Researcher: How can a small protein grip a surface that mixes basic strands and loops with helices bearing both acidic and hydrophobic side chains? That is the problem posed by this DUF6301 family protein from Actinomycetes.

Target sequence: MAEFRIVTEDELRPVLGTLNSMDWPVPFDMVPELFQQLGWEKQRRKGGKTSFPISFPIVSVGDLQGELSRVEFRVSDTLPGASVENEGVVERAFPEAVRVVSSCLGVEPTDTPWVDPGVQWNLDGGRQINLIQGEKTIELLYWSKRLADIERYERSRGVDPAHDLDDRE

Starting minibinder, 82 residues: DDEDIALAMIDRIDRAAYKEIEDDEDDDEDDEEFKKKFKENAKRYYEKYLKKLLNRFKDEDEETVEKLKKFFRREFNKMLKE

A model of the two together, with the target as the first chain:
Amino acid sequence: MAEFRIVTEDELRPVLGTLNSMDWPVPFDMVPELFQQLGWEKQRRKGGKTSFPISFPIVSVGDLQGELSRVEFRVSDTLPGASVENEGVVERAFPEAVRVVSSCLGVEPTDTPWVDPGVQWNLDGGRQINLIQGEKTIELLYWSKRLADIERYERSRGVDPAHDLDDRE
Amino acid sequence: DDEDIALAMIDRIDRAAYKEIEDDEDDDEDDEEFKKKFKENAKRYYEKYLKKLLNRFKDEDEETVEKLKKFFRREFNKMLKE
Repeated sequence: MAEFRIVTEDELRPVLGTLNSMDWPVPFDMVPELFQQLGWEKQRRKGGKTSFPISFPIVSVGDLQGELSRVEFRVSDTLPGASVENEGVVERAFPEAVRVVSSCLGVEPTDTPWVDPGVQWNLDGGRQINLIQGEKTIELLYWSKRLADIERYERSRGVDPAHDLDDRE
Repeated sequence: DDEDIALAMIDRIDRAAYKEIEDDEDDDEDDEEFKKKFKENAKRYYEKYLKKLLNRFKDEDEETVEKLKKFFRREFNKMLKE
């Protein structure tokens, strides 16, 4: 029986090592070279596929005024739909994903994401990693200091993103 | 500050518009089809976040709000050209 696969330490460590060693802030035009170095397939300007042996190895990147702002990729299989049962599969697998990421980073998470369920690391220099417990997959969000600081600013002002459709102010 | 809030909203538009396509990924989608879908999605999210932006700054003077609207539109248009 196939199980809900999570990337291994050996698969993830080179990715996080590369991202951690880059000379941040990274110009966005370095993305093609980044993908080539990681063995990732660049399909579009802002995304493509990782080399991870998971069912839906999607990666996307962000361009914030010419700087690479985020690299976001799935670290688990993706279930075919959002359901209570599938959310349960993801929830039960999430602690293992946390252990894998923590092992690759050599540190434990200290915080939680602002919007979604999960855990957060705040790296030296101000970059941020969120590991997101999604409805049908687990996703790693690697953010530049600049993008993370914008979110930190909004958090500090008491914005409630869960209620973005209403007036919290 | 004010521009930071607008940039955060631009990033949310970009991310949301992209993720709608990402979840429906197929191998036959070329760059032109992708750009068309992204632009359509982004315009929907733009209208939503423009309303949120204006509501967030509803108590500011008219000059401040107009400058922020122009900044927001300019940054949105830059995002679409990419």

Modeller: It has to match charges locally while covering nonpolar surface. All structures and binding effects here are model predictions, and experiments might show otherwise. Every change is in the binder, and each design is compared with the parent sequence, the best one so far.

Researcher: What does p.Arg56Phe do in the second helix?

Modeller: Predicted affinity is higher. Arg56 forms a salt bridge with target Glu154 and touches Val159, whereas phenylalanine lies against target Tyr153, Arg157 and Val159. An aromatic ring probably suits this patch better than a positive charge beside Arg157. This becomes the parent sequence.

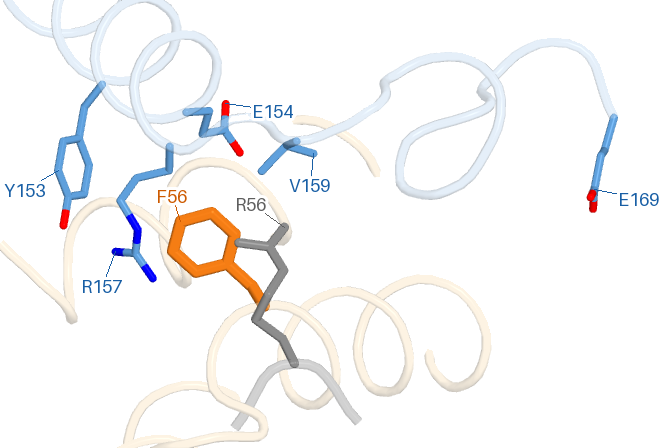
The change p.Arg56Phe near target Tyr153, Glu154, Arg157 and Val159, with the old side chain gray, the new one orange and target residues blue. Here and below, any dashes link polar atoms that lie close in one sampled model; only those that persist from model to model count as bonds in the text.

Researcher: And p.Glu3Lys, in the first helix?

Modeller: Predicted binding is unchanged. Neither side chain makes lasting contact with the target, which may be why the charge matters little. Glu3 stays.

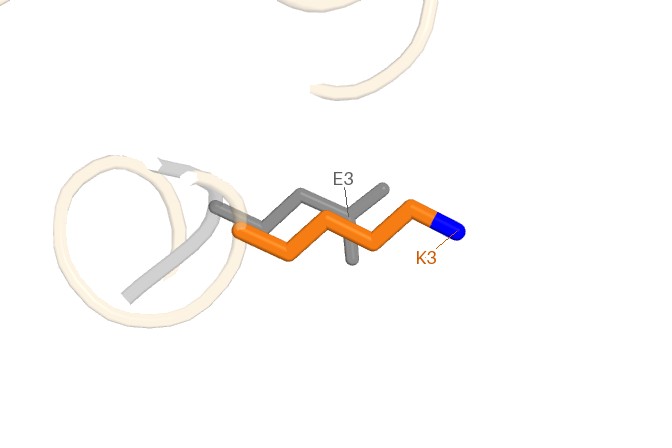
The change p.Glu3Lys, with no target residue close enough to draw.

Researcher: What about p.Glu22Leu, p.Phe34Leu and p.Asn55Arg together?

Modeller: They are predicted to weaken binding and are dropped. Loop residue 22 still touches target Ile58, and position 55 remains marginal. Leu34, in the second helix, only grazes target Arg44, which phenylalanine rests against. Binder Asp27 and Glu29 also lose their bonds to target Lys49 and Arg44. A loosened hold here could explain the result, though no change is isolated.

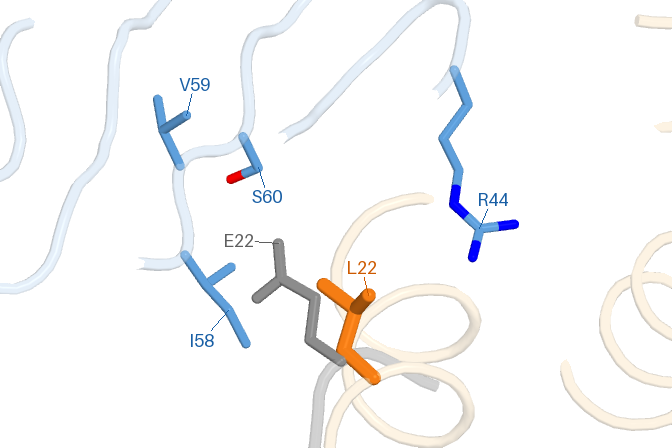
The change p.Glu22Leu near target Arg44, Ile58, Val59 and Ser60.

Researcher: How do p.Arg12Lys, p.Asp27Ser and p.Glu82Asp fare?

Modeller: This design is predicted to bind worse, so the parent sequence stands. Lys12, in the first helix, keeps the salt bridge to target Glu154 but loses Leu165. Ser27 gives up target Lys49, and the shorter terminal Asp82 pairs with target Arg45 but no longer Lys46. Any of these losses might contribute.

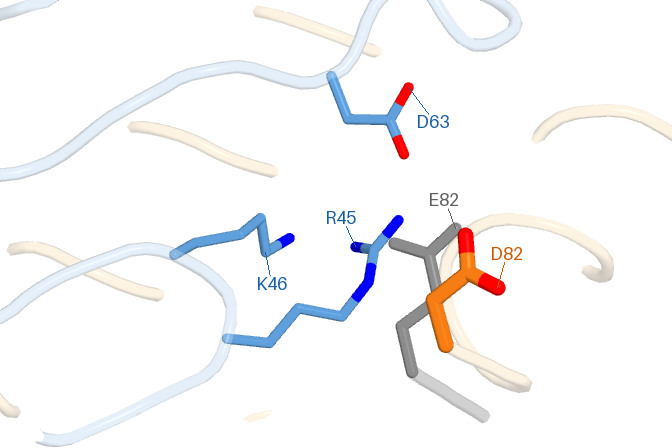
The change p.Glu82Asp near target Arg45, Lys46 and Asp63.

Researcher: What comes of the loop changes p.Asp23Lys, p.Glu29Asp and p.Asp59Asn?

Modeller: Predicted affinity is about the same, and none is kept. Lys23 forfeits a salt bridge to target Arg74, which seems dispensable in this combination. Residue 29 hydrogen-bonds to target Arg44 through its backbone either way, and residue 59 stays off the interface.

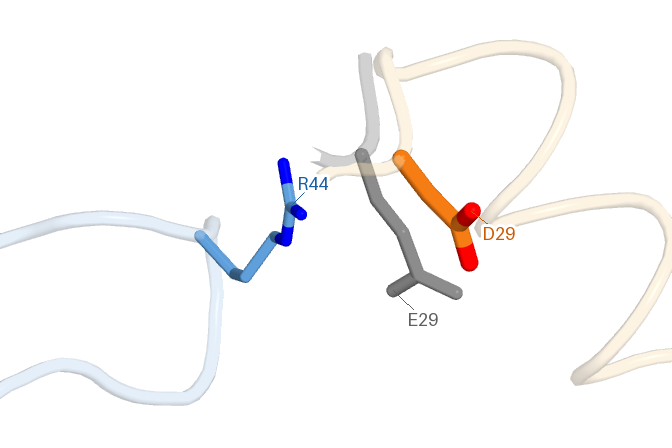
The change p.Glu29Asp beside target Arg44.

Researcher: What about p.Arg12Tyr alone?

Modeller: Predicted affinity is much lower, so Arg12 stays. Tyrosine touches and hydrogen-bonds to target Glu154, but the salt bridge and the contact with Leu165 are gone. Binder Ile5 and Leu7 lose contacts too. A neutral ring apparently cannot replace a long, positive side chain beside this acid.

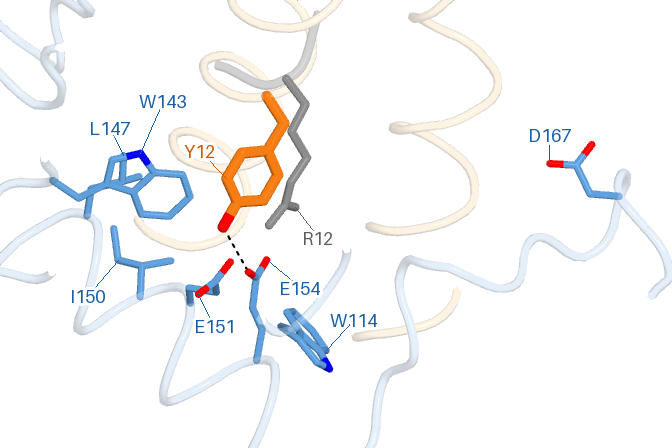
The change p.Arg12Tyr near target Leu147, Ile150, Glu151 and Glu154.

Researcher: And p.Asp1Ser, p.Asp11His and p.Met79Val?

Modeller: Predicted binding is improved, and all three enter the parent sequence. In the first helix, His11 trades aspartate's salt bridge with target Arg70 for contact with Leu147. Ser1 and Val79 merely brush the target. Binder Asp2 now pairs with target Arg157, and Ile5 meets Arg157 and Val159, while binder Asp4 and Asp14 each lose a salt bridge. The helix may sit better overall, but the credit cannot be divided.

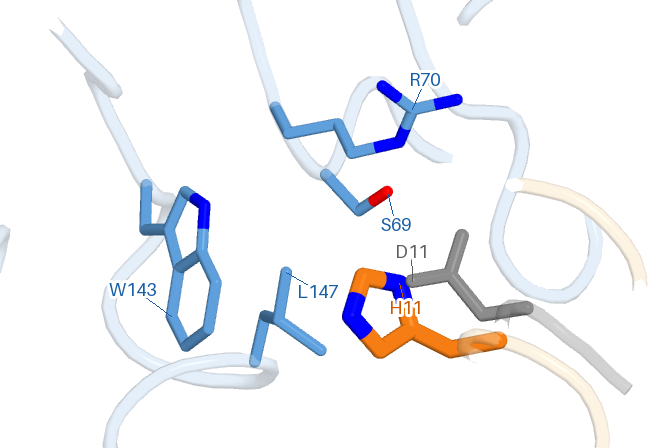
The change p.Asp11His near target Ser69, Arg70, Trp143 and Leu147.

Researcher: What does p.Lys52Glu do in the second helix?

Modeller: It leaves predicted binding unchanged. Lysine hydrogen-bonds to the backbone of target Asp160, while glutamate bonds to His163 but sits near the like-charged Asp164. Gains and losses may cancel. Lys52 is retained.

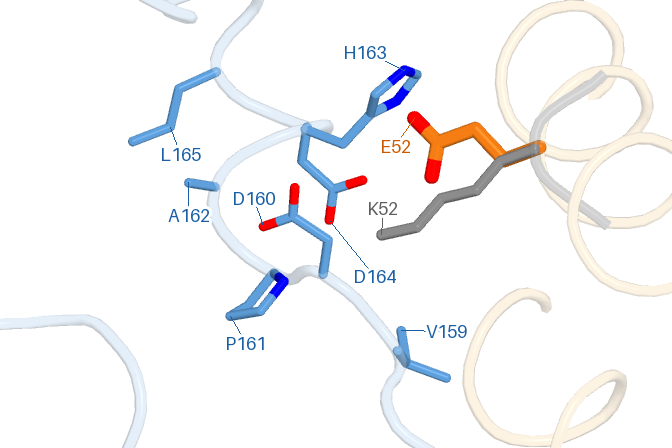
The change p.Lys52Glu beside target Asp160, His163 and Asp164.

Researcher: And p.Asp27Glu, in the loop?

Modeller: Predicted affinity holds level, and the change is not adopted. In this parent sequence, Asp27 only skims target Lys49 and Phe56, so little seems lost when glutamate fails to engage them.

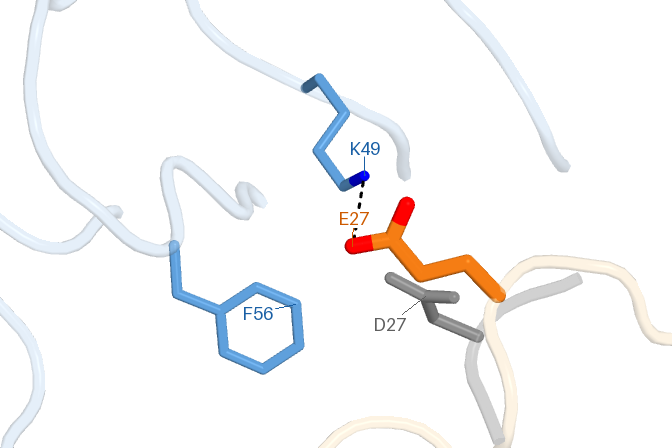
The change p.Asp27Glu near target Lys49 and Phe56.

Researcher: What about p.Tyr45Phe, in the second helix?

Modeller: Predicted binding is again unchanged, so Tyr45 remains. Neither ring engages the target consistently. Binder Glu82 loses its contacts with target Arg45 and Lys46 at no evident cost.

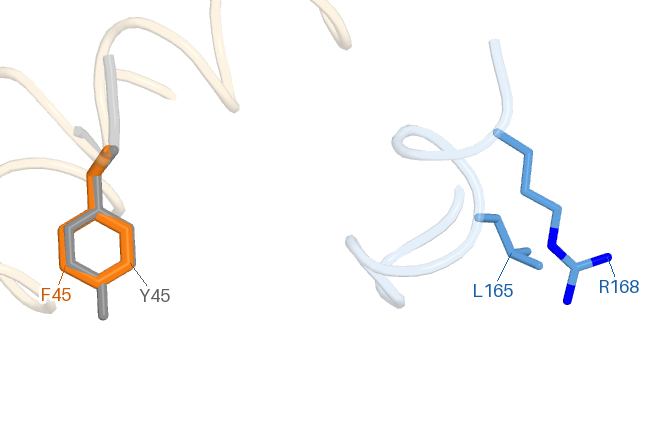
The change p.Tyr45Phe near target Leu165 and Arg168.

Researcher: How does p.Glu25Lys fare in the loop?

Modeller: It is predicted to bind about as well, and is set aside. Glutamate hardly reaches the target. Lysine rests against target Gln43 but approaches the positive Arg44, perhaps offsetting that gain.

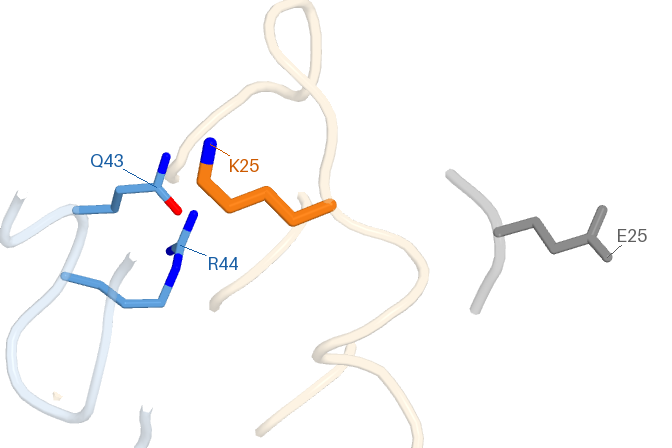
The change p.Glu25Lys near target Gln43 and Arg44, with the old binder overlaid on the new pose.

Researcher: What follows from p.Asp4Tyr, p.Tyr49Ile and p.Phe56Leu?

Modeller: Predicted binding is reduced, and the parent sequence stands. Tyr4 meets target Ile150 and Tyr153 as aspartate does, and Ile49 adds target Asp164 to its Leu165 contact. Leu56, however, loses target Arg157 and scarcely reaches Val159. That fits a preference for a ring at 56, although the other changes may contribute.

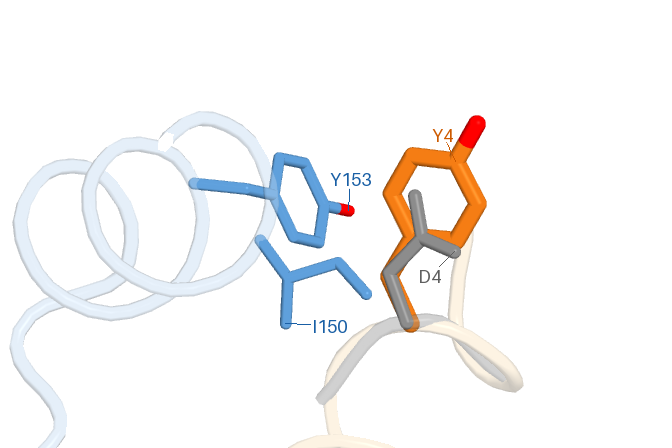
The change p.Asp4Tyr beside target Ile150 and Tyr153.

Researcher: And p.Asp4Asn, p.Arg12Tyr and p.Asp30Leu?

Modeller: They are predicted to weaken binding greatly and are discarded. Tyr12 replaces salt bridges to target Glu151 and Glu154 with neutral contact to Glu154. Asn4 leaves target Ile150 and Tyr153 to hydrogen-bond with Arg146, and Leu30 loses a faint contact with target Arg44. Binder Asp2 and Ile5 also let go of target Arg157. Tyr12 is the likeliest cause, given its large predicted cost alone.

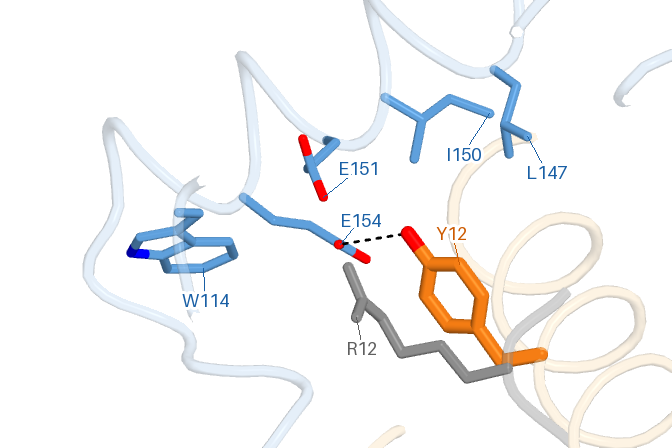
The change p.Arg12Tyr near target Ile150, Glu151 and Glu154.

Researcher: What about p.Ala8Gly, p.Glu22Gln and p.Asp27Leu?

Modeller: Predicted affinity is higher, making this the parent sequence. Gly8, in the first helix, has less contact with target Glu154 than alanine, and Gln22 keeps target Ile58. Leu27 hydrogen-bonds to target Arg44 through its backbone. Binder Asp23, Glu25 and Asp28 gain contacts with target Ile58, Phe56 and Lys49 respectively, while binder Glu82 releases Arg45 and Lys46. The loop may settle better, though no single change can be credited.

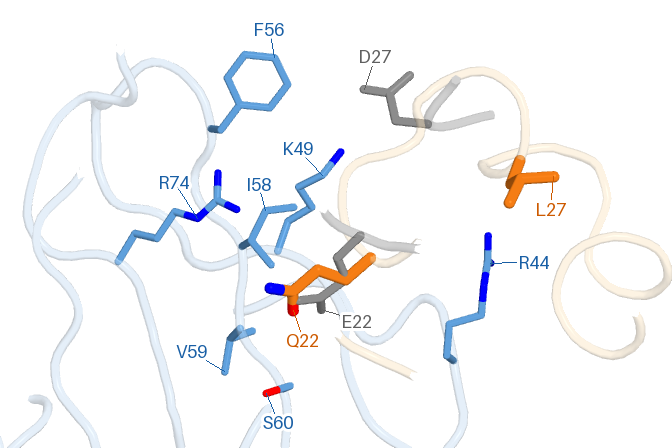
The changes p.Glu22Gln and p.Asp27Leu near target Arg44, Lys49, Phe56 and Ile58.

Researcher: And p.Lys51His, in the second helix?

Modeller: Predicted binding is unchanged. Lysine only just reaches target Asp166 and histidine makes no lasting contact, so the position looks peripheral. Lys51 stays.

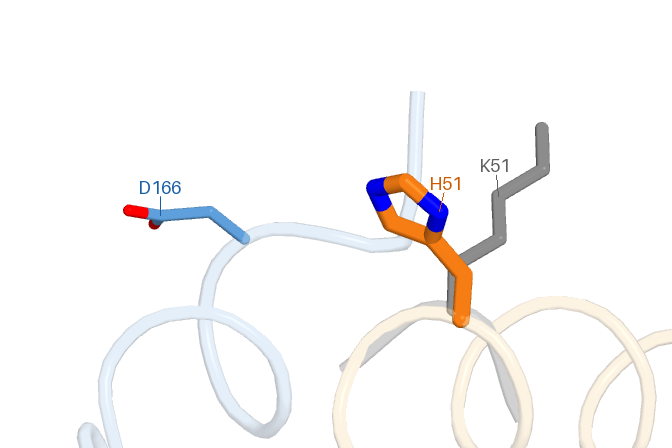
The change p.Lys51His near target Asp166.

Researcher: What do p.Asp14Trp, p.Arg15Asp and p.Phe34Gln do?

Modeller: This design is predicted to bind far worse and is not kept. In the first helix, Trp14 lies against target Lys46 and Arg70 but loses the Lys46 salt bridge. Asp15 pairs with target Arg70, yet faces Glu72, arginine's former partner, with a like charge. Gln34 leaves target Arg44, and binder Tyr18 loses its hold on target Arg44, Lys46 and Gly47. Together the changes seem to unsettle the middle of the interface.

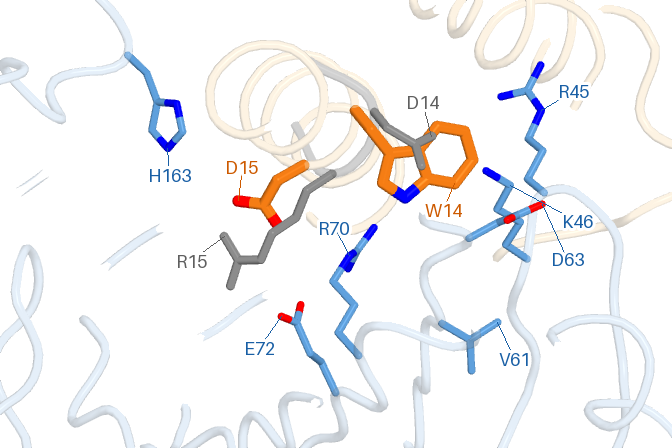
The changes p.Arg15Asp and p.Asp14Trp near target Lys46, Arg70 and Glu72.

Researcher: Which design is best overall?

Modeller: The one combining p.Asp1Ser, p.Ala8Gly, p.Asp11His, p.Glu22Gln, p.Asp27Leu, p.Arg56Phe and p.Met79Val. Its predicted affinity is far higher than the starting design's, and its interface is modelled with confidence.

Final sequence: SDEDIALGMIHRIDRAAYKEIQDDEDLDEDDEEFKKKFKENAKRYYEKYLKKLLNFFKDEDEETVEKLKKFFRREFNKVLKE

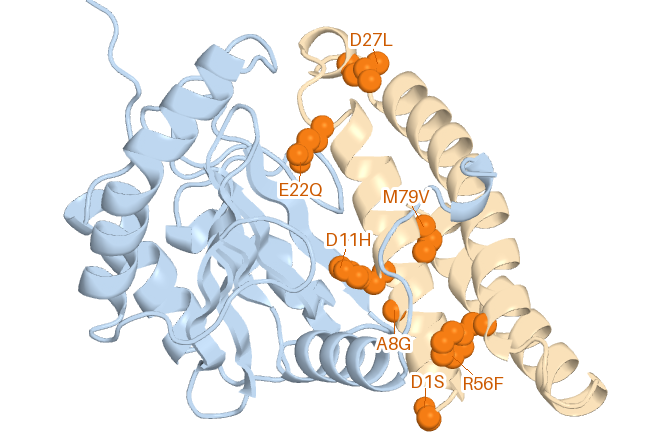
The whole final complex, with the target pale blue, the binder pale orange and side chains that differ from the start as orange spheres.

Researcher: So what does this target want from a binder?

Modeller: The predictions favor arginine at binder position 12, paired with target Glu154, and an aromatic ring at 56, against target Arg157 and Val159. Single changes support both. Nearby, binder Ile5, Leu7 and His11 cover nonpolar surface on the target's helix, including Tyr153, Ile150 and Leu147.

With less certainty, since the evidence comes from combined changes, they favor an acid at 14 for target Lys46, a base at 15 for target Glu72, and the rings of binder Tyr18 and Phe34 against target Arg44. The binder's loop lies along target Phe56 and Ile58, and accepts neutral residues at 22 and 27.

The predictions argue against tyrosine at 12, and more tentatively against losing the rings at 34 and 56 or disturbing the charges at 14 and 15. The changes at peripheral positions 3, 45 and 51 offer no predicted gain.